A tryptophan on a loop was the landmark of this site, set beside helices that presented tyrosines, small residues and several charged side chains. The target was a phosphotransferase family protein from Oceanospirillaceae, possibly just one domain of it, and the binder was an 88-residue minibinder. All structures and outcomes here were computed, and none was checked by experiment.

Target sequence: MLQQILDDWPHWQLCSEAPTLDNISPLPGGLTNHCYLLRLPEGDYVLRVEGRNSRALDINRAAELQIHHLVAAQGLTPTIRFRSPGGHYWIRDYVPGTPLTNPQLDLPLLLIMAQQLQQLHQLYPPAEIPKLSISEKAGHYWDTITAHFAVMDRMTAAAEELLALRGPLQSLLSGAPDNQRCLCHMDPTAPNWIQTAENKLVLLDWEYAAIGHPLWDLAALLQGVDLSADDEQTLLQAYGLKHYRGWEFAKTQMSYLAALWYRAQGLWSDRELIAYLNGLKALAE

Starting binder: MRFPDGRYIFVKAERIGGSDRFRLEVDLYVNGKRHVSVLEFDYENMPLVVANALFRAPRILPGHLDMIEEATKQFVEEYRRARREYLQ

Structure prediction before any mutation:
Amino acid sequence: MLQQILDDWPHWQLCSEAPTLDNISPLPGGLTNHCYLLRLPEGDYVLRVEGRNSRALDINRAAELQIHHLVAAQGLTPTIRFRSPGGHYWIRDYVPGTPLTNPQLDLPLLLIMAQQLQQLHQLYPPAEIPKLSISEKAGHYWDTITAHFAVMDRMTAAAEELLALRGPLQSLLSGAPDNQRCLCHMDPTAPNWIQTAENKLVLLDWEYAAIGHPLWDLAALLQGVDLSADDEQTLLQAYGLKHYRGWEFAKTQMSYLAALWYRAQGLWSDRELIAYLNGLKALAE
Amino acid sequence: MRFPDGRYIFVKAERIGGSDRFRLEVDLYVNGKRHVSVLEFDYENMPLVVANALFRAPRILPGHLDMIEEATKQFVEEYRRARREYLQ
């Protein structure tokens, strides 16, 4: 597969000599993509090869491409240099630096991240970019979670209890904090940020991006971070919010989606998800 | 509650001085580390504040189903008790 991709090199217009497998080394990638460092005499790039489970994770590759081009045109993410005609891979500029990890996220870095998210949220995206519906996204994750139940000859008690929780919670969490909408990254967790110098960050991986609520990006940013209430307020003020109406609701919505995602990935058991969802339902009563 | 192996979790929701404000305190010990958080909030936000605390617990309790279930129980009990106190 990689050699067939390399054989496309004359179409890339990135190098004057045929590259070999020695020019490629793997990079850490997500579950949906395989990323490689492509070192050419003319420069360094990232080769991203499409993975197999995009549909299971509800990834819209056409929207991703449109969003990536918009954001790159504003200088906020590296430029895509080549896209294969079938969309099996693409090549973008390499960002020299180190991906962040959750333990590295202190308030100074988070303030920089919040300011960059504010810049993203001020862009004017094309009208055809999909608007995120919490209920529709949750529905896709629920379909993934329950797909293996159909293979069993009988339902377990846990499977039955989990299915019963889908309807009530989906309708409870279906809206948005208010009518504000903007282009959102929707997965701005630490590994998607490259630190290129002290206090210089670049955001990558636009596969979940959509038109959403700005608080959803801030909530997603903080899911892996342990902040005091005072520091959380400082972050929101740096983002530009004086009143945080809907902040707790946005955090709950993003936590609900994350819980479903963890179960869909096998990171949580059915029983762990049931405990969380039962708690959430009890609070609504 | 304290578990036989030394893990523990204690959740308490208290009304602050008869006001419309509440304090949620969480004190737990797992994987050799103590986690303490104290949040103050208006009553109108209480269900969502507790909901967000419910989610935080599994992120620091991965693989500890018994603690996750106990934490959920305590959060819901403290929420219901605090709500009854406020509505009287």

The binder faced the target with two helices, the first carrying its Phe55 against the target's loop tryptophan, Trp268. Each mutation was made on the best design so far and compared with it. Residues numbered above 200 belong to the target, and all others named here belong to the binder.

## Design 1: Leu65Arg

Leu65Arg seemed to diminish predicted affinity sharply. Leu65, on the binder's second helix, had packed against the target's Arg271 and Glu272. With arginine there, no reliable bound arrangement emerged, so new contacts could not be read. A long, positive side chain may have been repelled by Arg271. The starting design was kept.

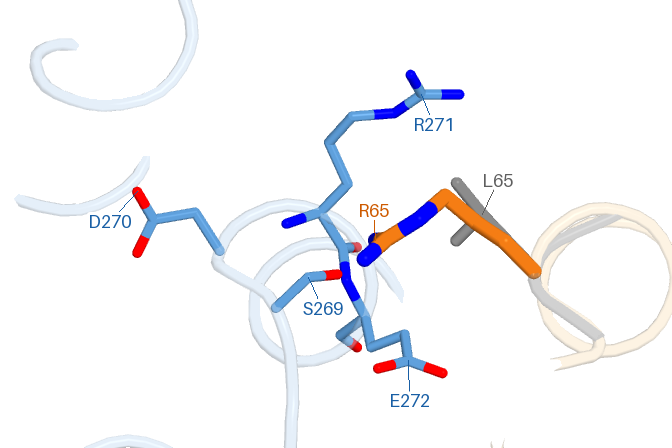
Leu65Arg, laid onto the earlier design's pose near Arg271 and Glu272, with the old side chain gray, the new one orange and the target's residues blue. Here and below, any dashes link polar atoms that lie close in one sampled model; the text goes by what most predictions agree on, which may be fewer bonds.

## Design 2: Thr72Val

For Thr72Val, the computed verdict was a large loss. Thr72, also on the second helix, had only grazed the target's Ala275 and Gly279, yet the variant could not be placed on the target with confidence. Valine has nearly the shape of threonine but lacks its hydroxyl, which suggested that this polar group mattered. Threonine stayed.

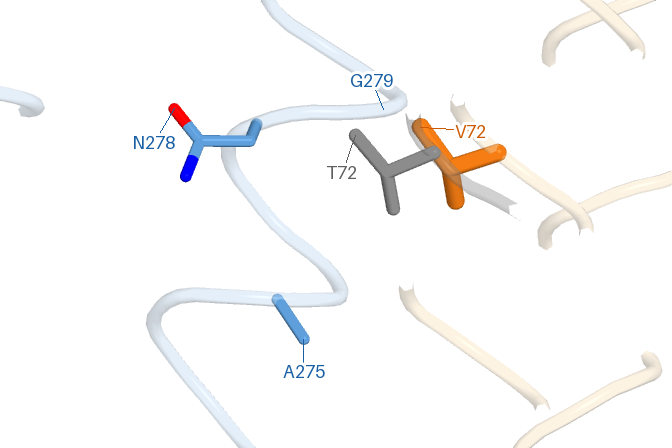
Thr72Val beside the target's Ala275, Asn278 and Gly279.

## Design 3: Leu48His

Judged against the best design so far, the Leu48His variant's predicted hold was firmer. Leu48, on the first helix, had rested on the target's Glu248, Phe249 and Thr252. Histidine kept the packing on Glu248 and Phe249 and formed a hydrogen bond to Thr252. A ring that can both pack and hydrogen bond probably suited this partly polar patch. The gain came even though the binder's Asn52 lost its hydrogen bonds to Glu248 and its packing on Lys251. His48 was carried forward.

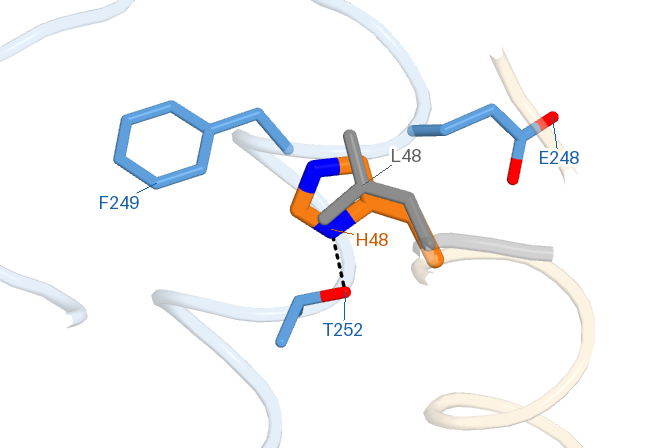
Leu48His with the target's Glu248, Phe249 and Thr252.

## Design 4: Glu69Thr

Glu69Thr appeared to weaken modelled binding greatly. Glu69, on the second helix, had formed a salt bridge with the target's Arg271, whereas the shorter, uncharged threonine made no lasting contact. New packing between the binder's Leu54 and Leu283 did not compensate. Removing the negative charge near Arg271 was a plausible cause, and threonine's poorer fit to helices may have added to it. The mutation was dropped.

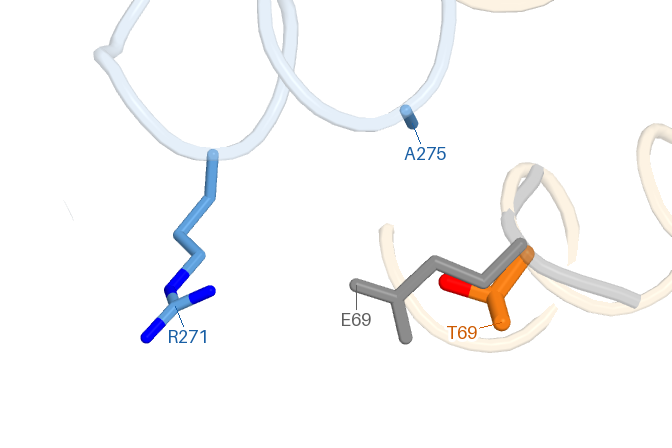
Glu69Thr near the target's Arg271 and Ala275.

## Design 5: Leu54Ala

The prediction for Leu54Ala came back as a heavy loss. Leu54, on the first helix, had lain against the target's Tyr276 and Gly279. Alanine kept no stable contact, and the binder's Asn45 also came away from Glu248. Glycine leaves a hollow on a helix surface, and a methyl group was probably too small to fill it. Leucine was retained.

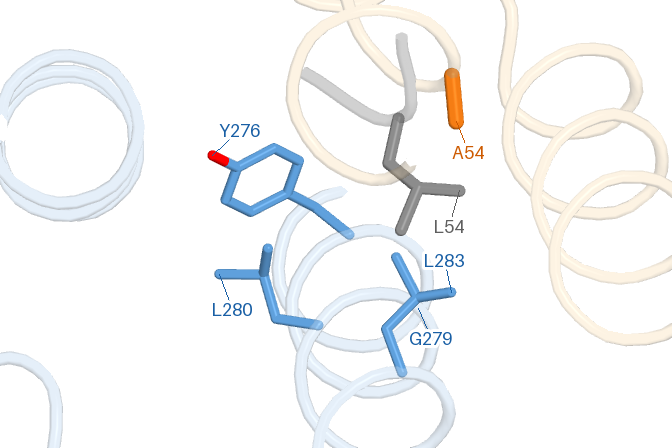
Leu54Ala facing the target's Tyr276, Gly279, Leu280 and Leu283.

## Design 6: Leu54Phe

With Leu54Phe, the expected grip was far looser than that of the best design so far. Phenylalanine still touched the target's Tyr276 but lost Gly279. Elsewhere, the binder's Phe55 left Tyr262, Arg56 lost its salt bridge to Asp226, and Arg83 lost a hydrogen bond to the Glu285 backbone, although Asn52 recovered its contacts with Glu248 and Lys251. The rigid ring may have shifted the binder on the site. Taken with the alanine result, this pointed to a narrow size preference, and Leu54 again stayed.

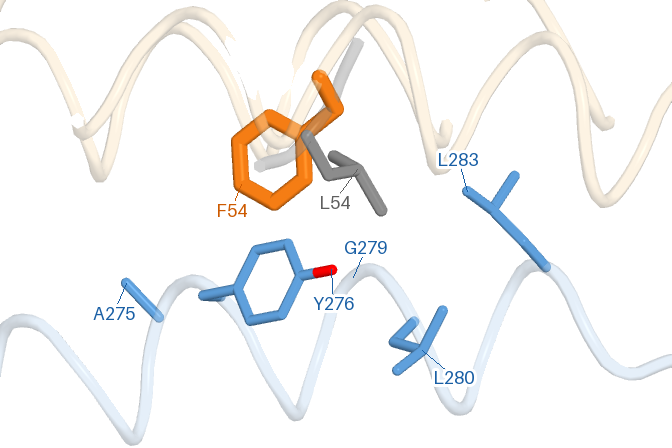
Leu54Phe among the target's Ala275, Tyr276, Gly279, Leu280 and Leu283.

## Design 7: Asn45Tyr

Asn45Tyr seemed to lower predicted affinity. At this position on the first helix, both asparagine and tyrosine packed on the target's Glu248, so the larger ring found no new partner. The contacts did not explain the loss, and the mutation was set aside.

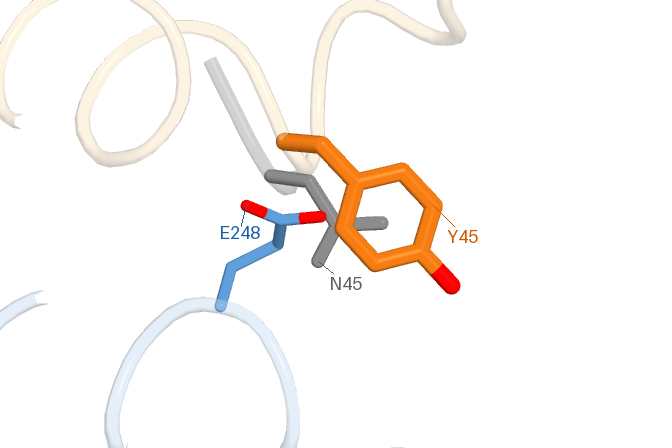
Asn45Tyr next to the target's Glu248.

## Design 8: Ile68Leu

The computed result for Ile68Leu was a loss. Ile68, on the second helix, had only brushed the target's Glu272. Leucine packed on both Glu272 and Ala275, and the binder's Asn52 regained a hydrogen bond to Glu248, so added contact did not guarantee a better design. Isoleucine branches nearer the backbone than leucine, and that shape may have fitted better. It was kept.

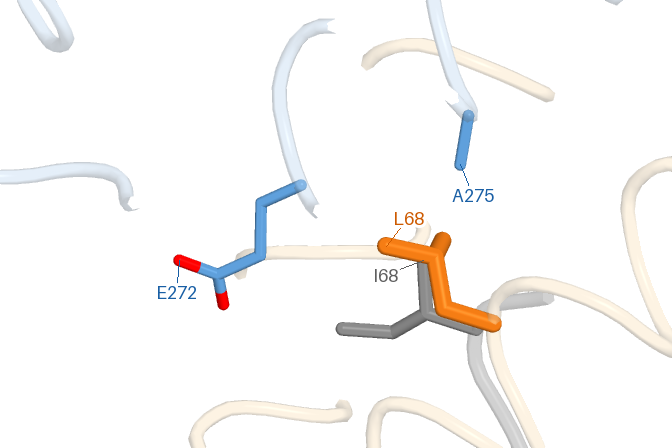
Ile68Leu beside the target's Glu272 and Ala275.

## Design 9: Arg59Met

The Arg59Met variant's modelled hold was neither firmer nor looser. Arg59, on the first helix, had reached a target loop, hydrogen bonding to the backbone of Gln223 and Gly224 and pairing with Asp226. Methionine gave these up and packed on Tyr262, while the binder's Leu54 gained contact with Leu283 and Pro58 with Glu272. The new packing apparently offset the lost polar bonds. Without a gain, Arg59 remained.

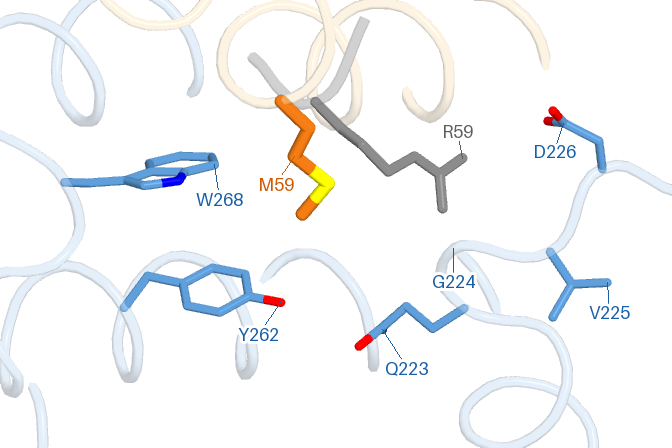
Arg59Met with the target's loop from Gln223 to Asp226, along with Tyr262 and Trp268.

## Design 10: Pro58Lys

Pro58Lys appeared to leave predicted affinity intact. Pro58, on the first helix, had packed on the target's Trp268, and lysine touched both Trp268 and Glu272. The binder's Asn52 regained its contacts with Glu248 and Lys251, but Arg56 lost its salt bridge to Asp226. These changes may have cancelled out, and lysine was not adopted.

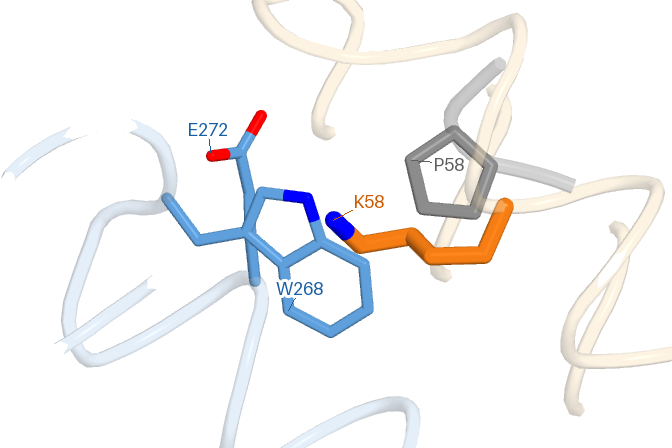
Pro58Lys near the target's Trp268 and Glu272.

## Design 11: Pro58Val

For Pro58Val, the predicted verdict was a gain. Valine kept proline's contact with the target's Trp268 and added Tyr276, which lysine had not engaged. A branched hydrocarbon side chain against both aromatic rings was the likely benefit. The binder's Ala51 also gained packing on Leu283, and Asn52 regained its hydrogen bonds to Glu248.

Meanwhile, the binder's Glu69 lost its salt bridge to Arg271, and Arg80 and Arg83 lost their bonds to Glu285. A broken bridge alone therefore might not have explained the Glu69Thr result. Val58 joined His48 in the best design so far.

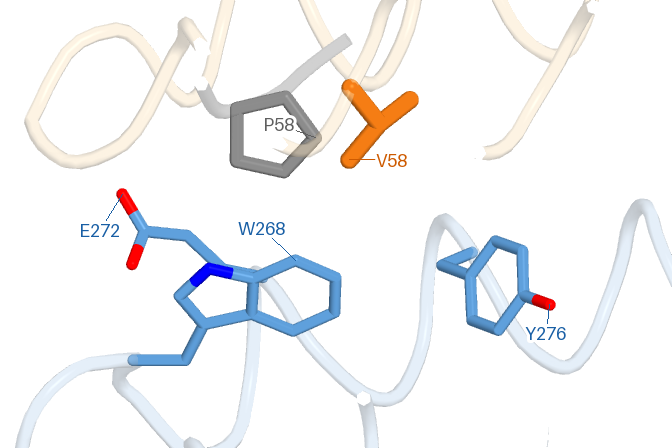
Pro58Val with the target's Trp268, Glu272 and Tyr276.

## Design 12: Ile68Val

Against the updated design, the Ile68Val variant's expected hold was about the same. Valine packed on the target's Glu272 as isoleucine had, and new contacts appeared from the binder's Phe55 to Gln223, Pro62 to Trp268 and Thr72 to Ala275. Valine shares isoleucine's branching near the backbone, which may explain why it was tolerated when leucine was not. Ile68 stayed.

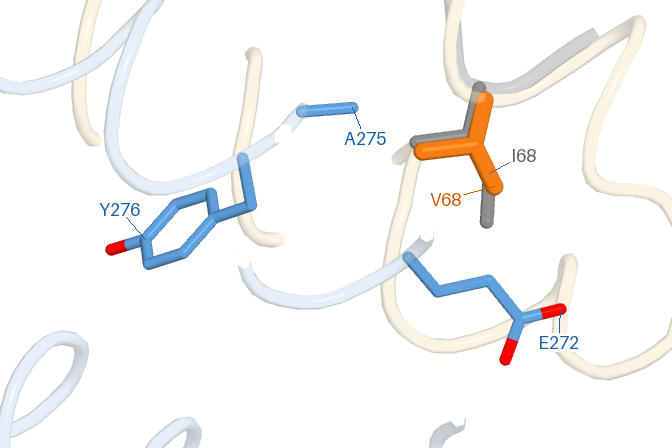
Ile68Val near the target's Glu272, Ala275 and Tyr276.

## Design 13: Leu65Ser

Leu65Ser seemed to leave modelled affinity much as it was. Serine preserved the packing on the target's Arg271 and Glu272 and added a hydrogen bond to Glu272. The binder's Glu69 paired with Arg271 again and Arg59 bonded to the Gln223 backbone, while Asn45 left Glu248. Position 65 apparently did not require a hydrophobic side chain, but serine brought no advantage and was not kept.

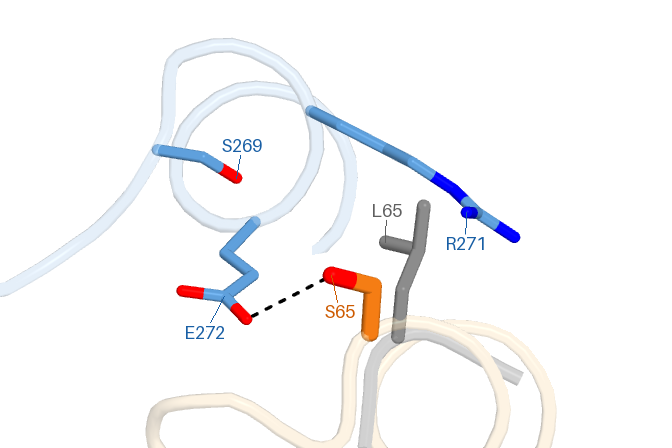
Leu65Ser beside the target's Ser269, Arg271 and Glu272.

## Design 14: Val58Ile

The computed verdict on Val58Ile was neutral. Isoleucine lay against the target's Trp268 and Tyr276 just as valine had, while the binder's Ala51 lost contact with Leu283 and Arg59 lost its salt bridge to Asp226. Either branched side chain seemed able to serve the aromatic pair. Val58 remained.

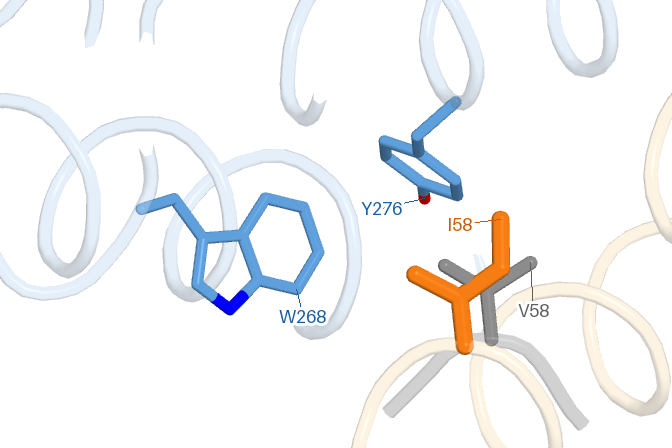
Val58Ile against the target's Trp268 and Tyr276.

## Design 15: Leu65Glu

Compared with the best design so far, the Leu65Glu variant's predicted hold was essentially unchanged. Glutamate retained leucine's packing, hydrogen bonded to the target's Ser269 and formed a salt bridge with Arg271, but it also sat close to the like charge of Glu272. The binder's Arg59, Pro62 and Glu69 gained contacts with Gln223, Trp268 and Arg271, respectively. Attraction and repulsion may have balanced, and leucine was retained.

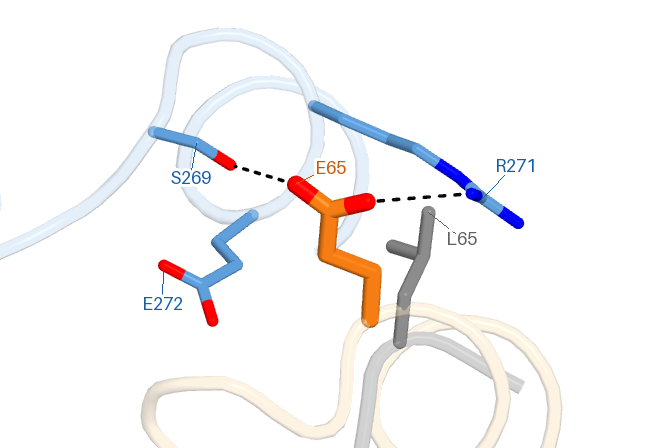
Leu65Glu with the target's Ser269, Arg271 and Glu272.

## What the target wanted

The best design overall was Leu48His + Pro58Val. It had a confidently modelled interface and was predicted to bind far better than the starting design.

Final binder: MRFPDGRYIFVKAERIGGSDRFRLEVDLYVNGKRHVSVLEFDYENMPHVVANALFRAVRILPGHLDMIEEATKQFVEEYRRARREYLQ

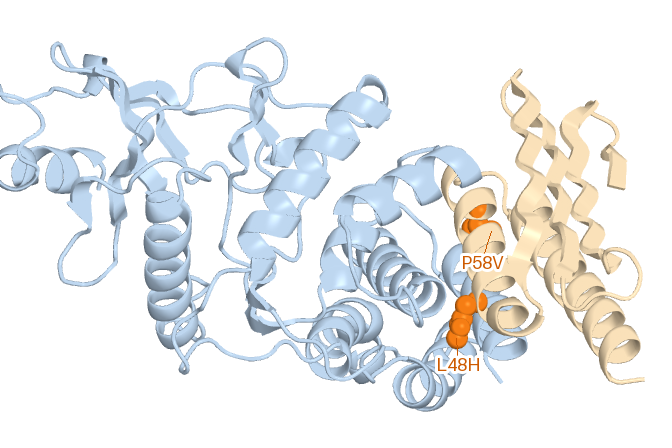
The whole final complex, with the target pale blue, the binder pale orange and the side chains that differ from the start as orange spheres.

On the binder's first helix, the predictions favored leucine at 54 over the target's Tyr276 and Gly279, and valine or isoleucine at 58 against Trp268 and Tyr276. At 48 they favored histidine, whose ring packed on Glu248, Phe249 and Thr252, although its hydrogen bond was not evident in the final model. The binder's Phe55 lay among Tyr262, Trp268 and Tyr276, and Asn52 hydrogen bonded to Glu248 and Thr252. Both looked central, but neither was mutated.

On the second helix, the predictions favored glutamate at 69 near the target's Arg271, isoleucine or valine at 68, and threonine at 72, which hydrogen bonded to the Ala275 backbone in the final model. There was more freedom at 65, which accepted leucine, serine or glutamate, and on the first helix at 59, which accepted arginine or methionine.

The predictions weighed most heavily against arginine at 65, valine at 72, threonine at 69, and either alanine or phenylalanine at 54. Less severely, they also disfavored tyrosine at 45 and leucine at 68.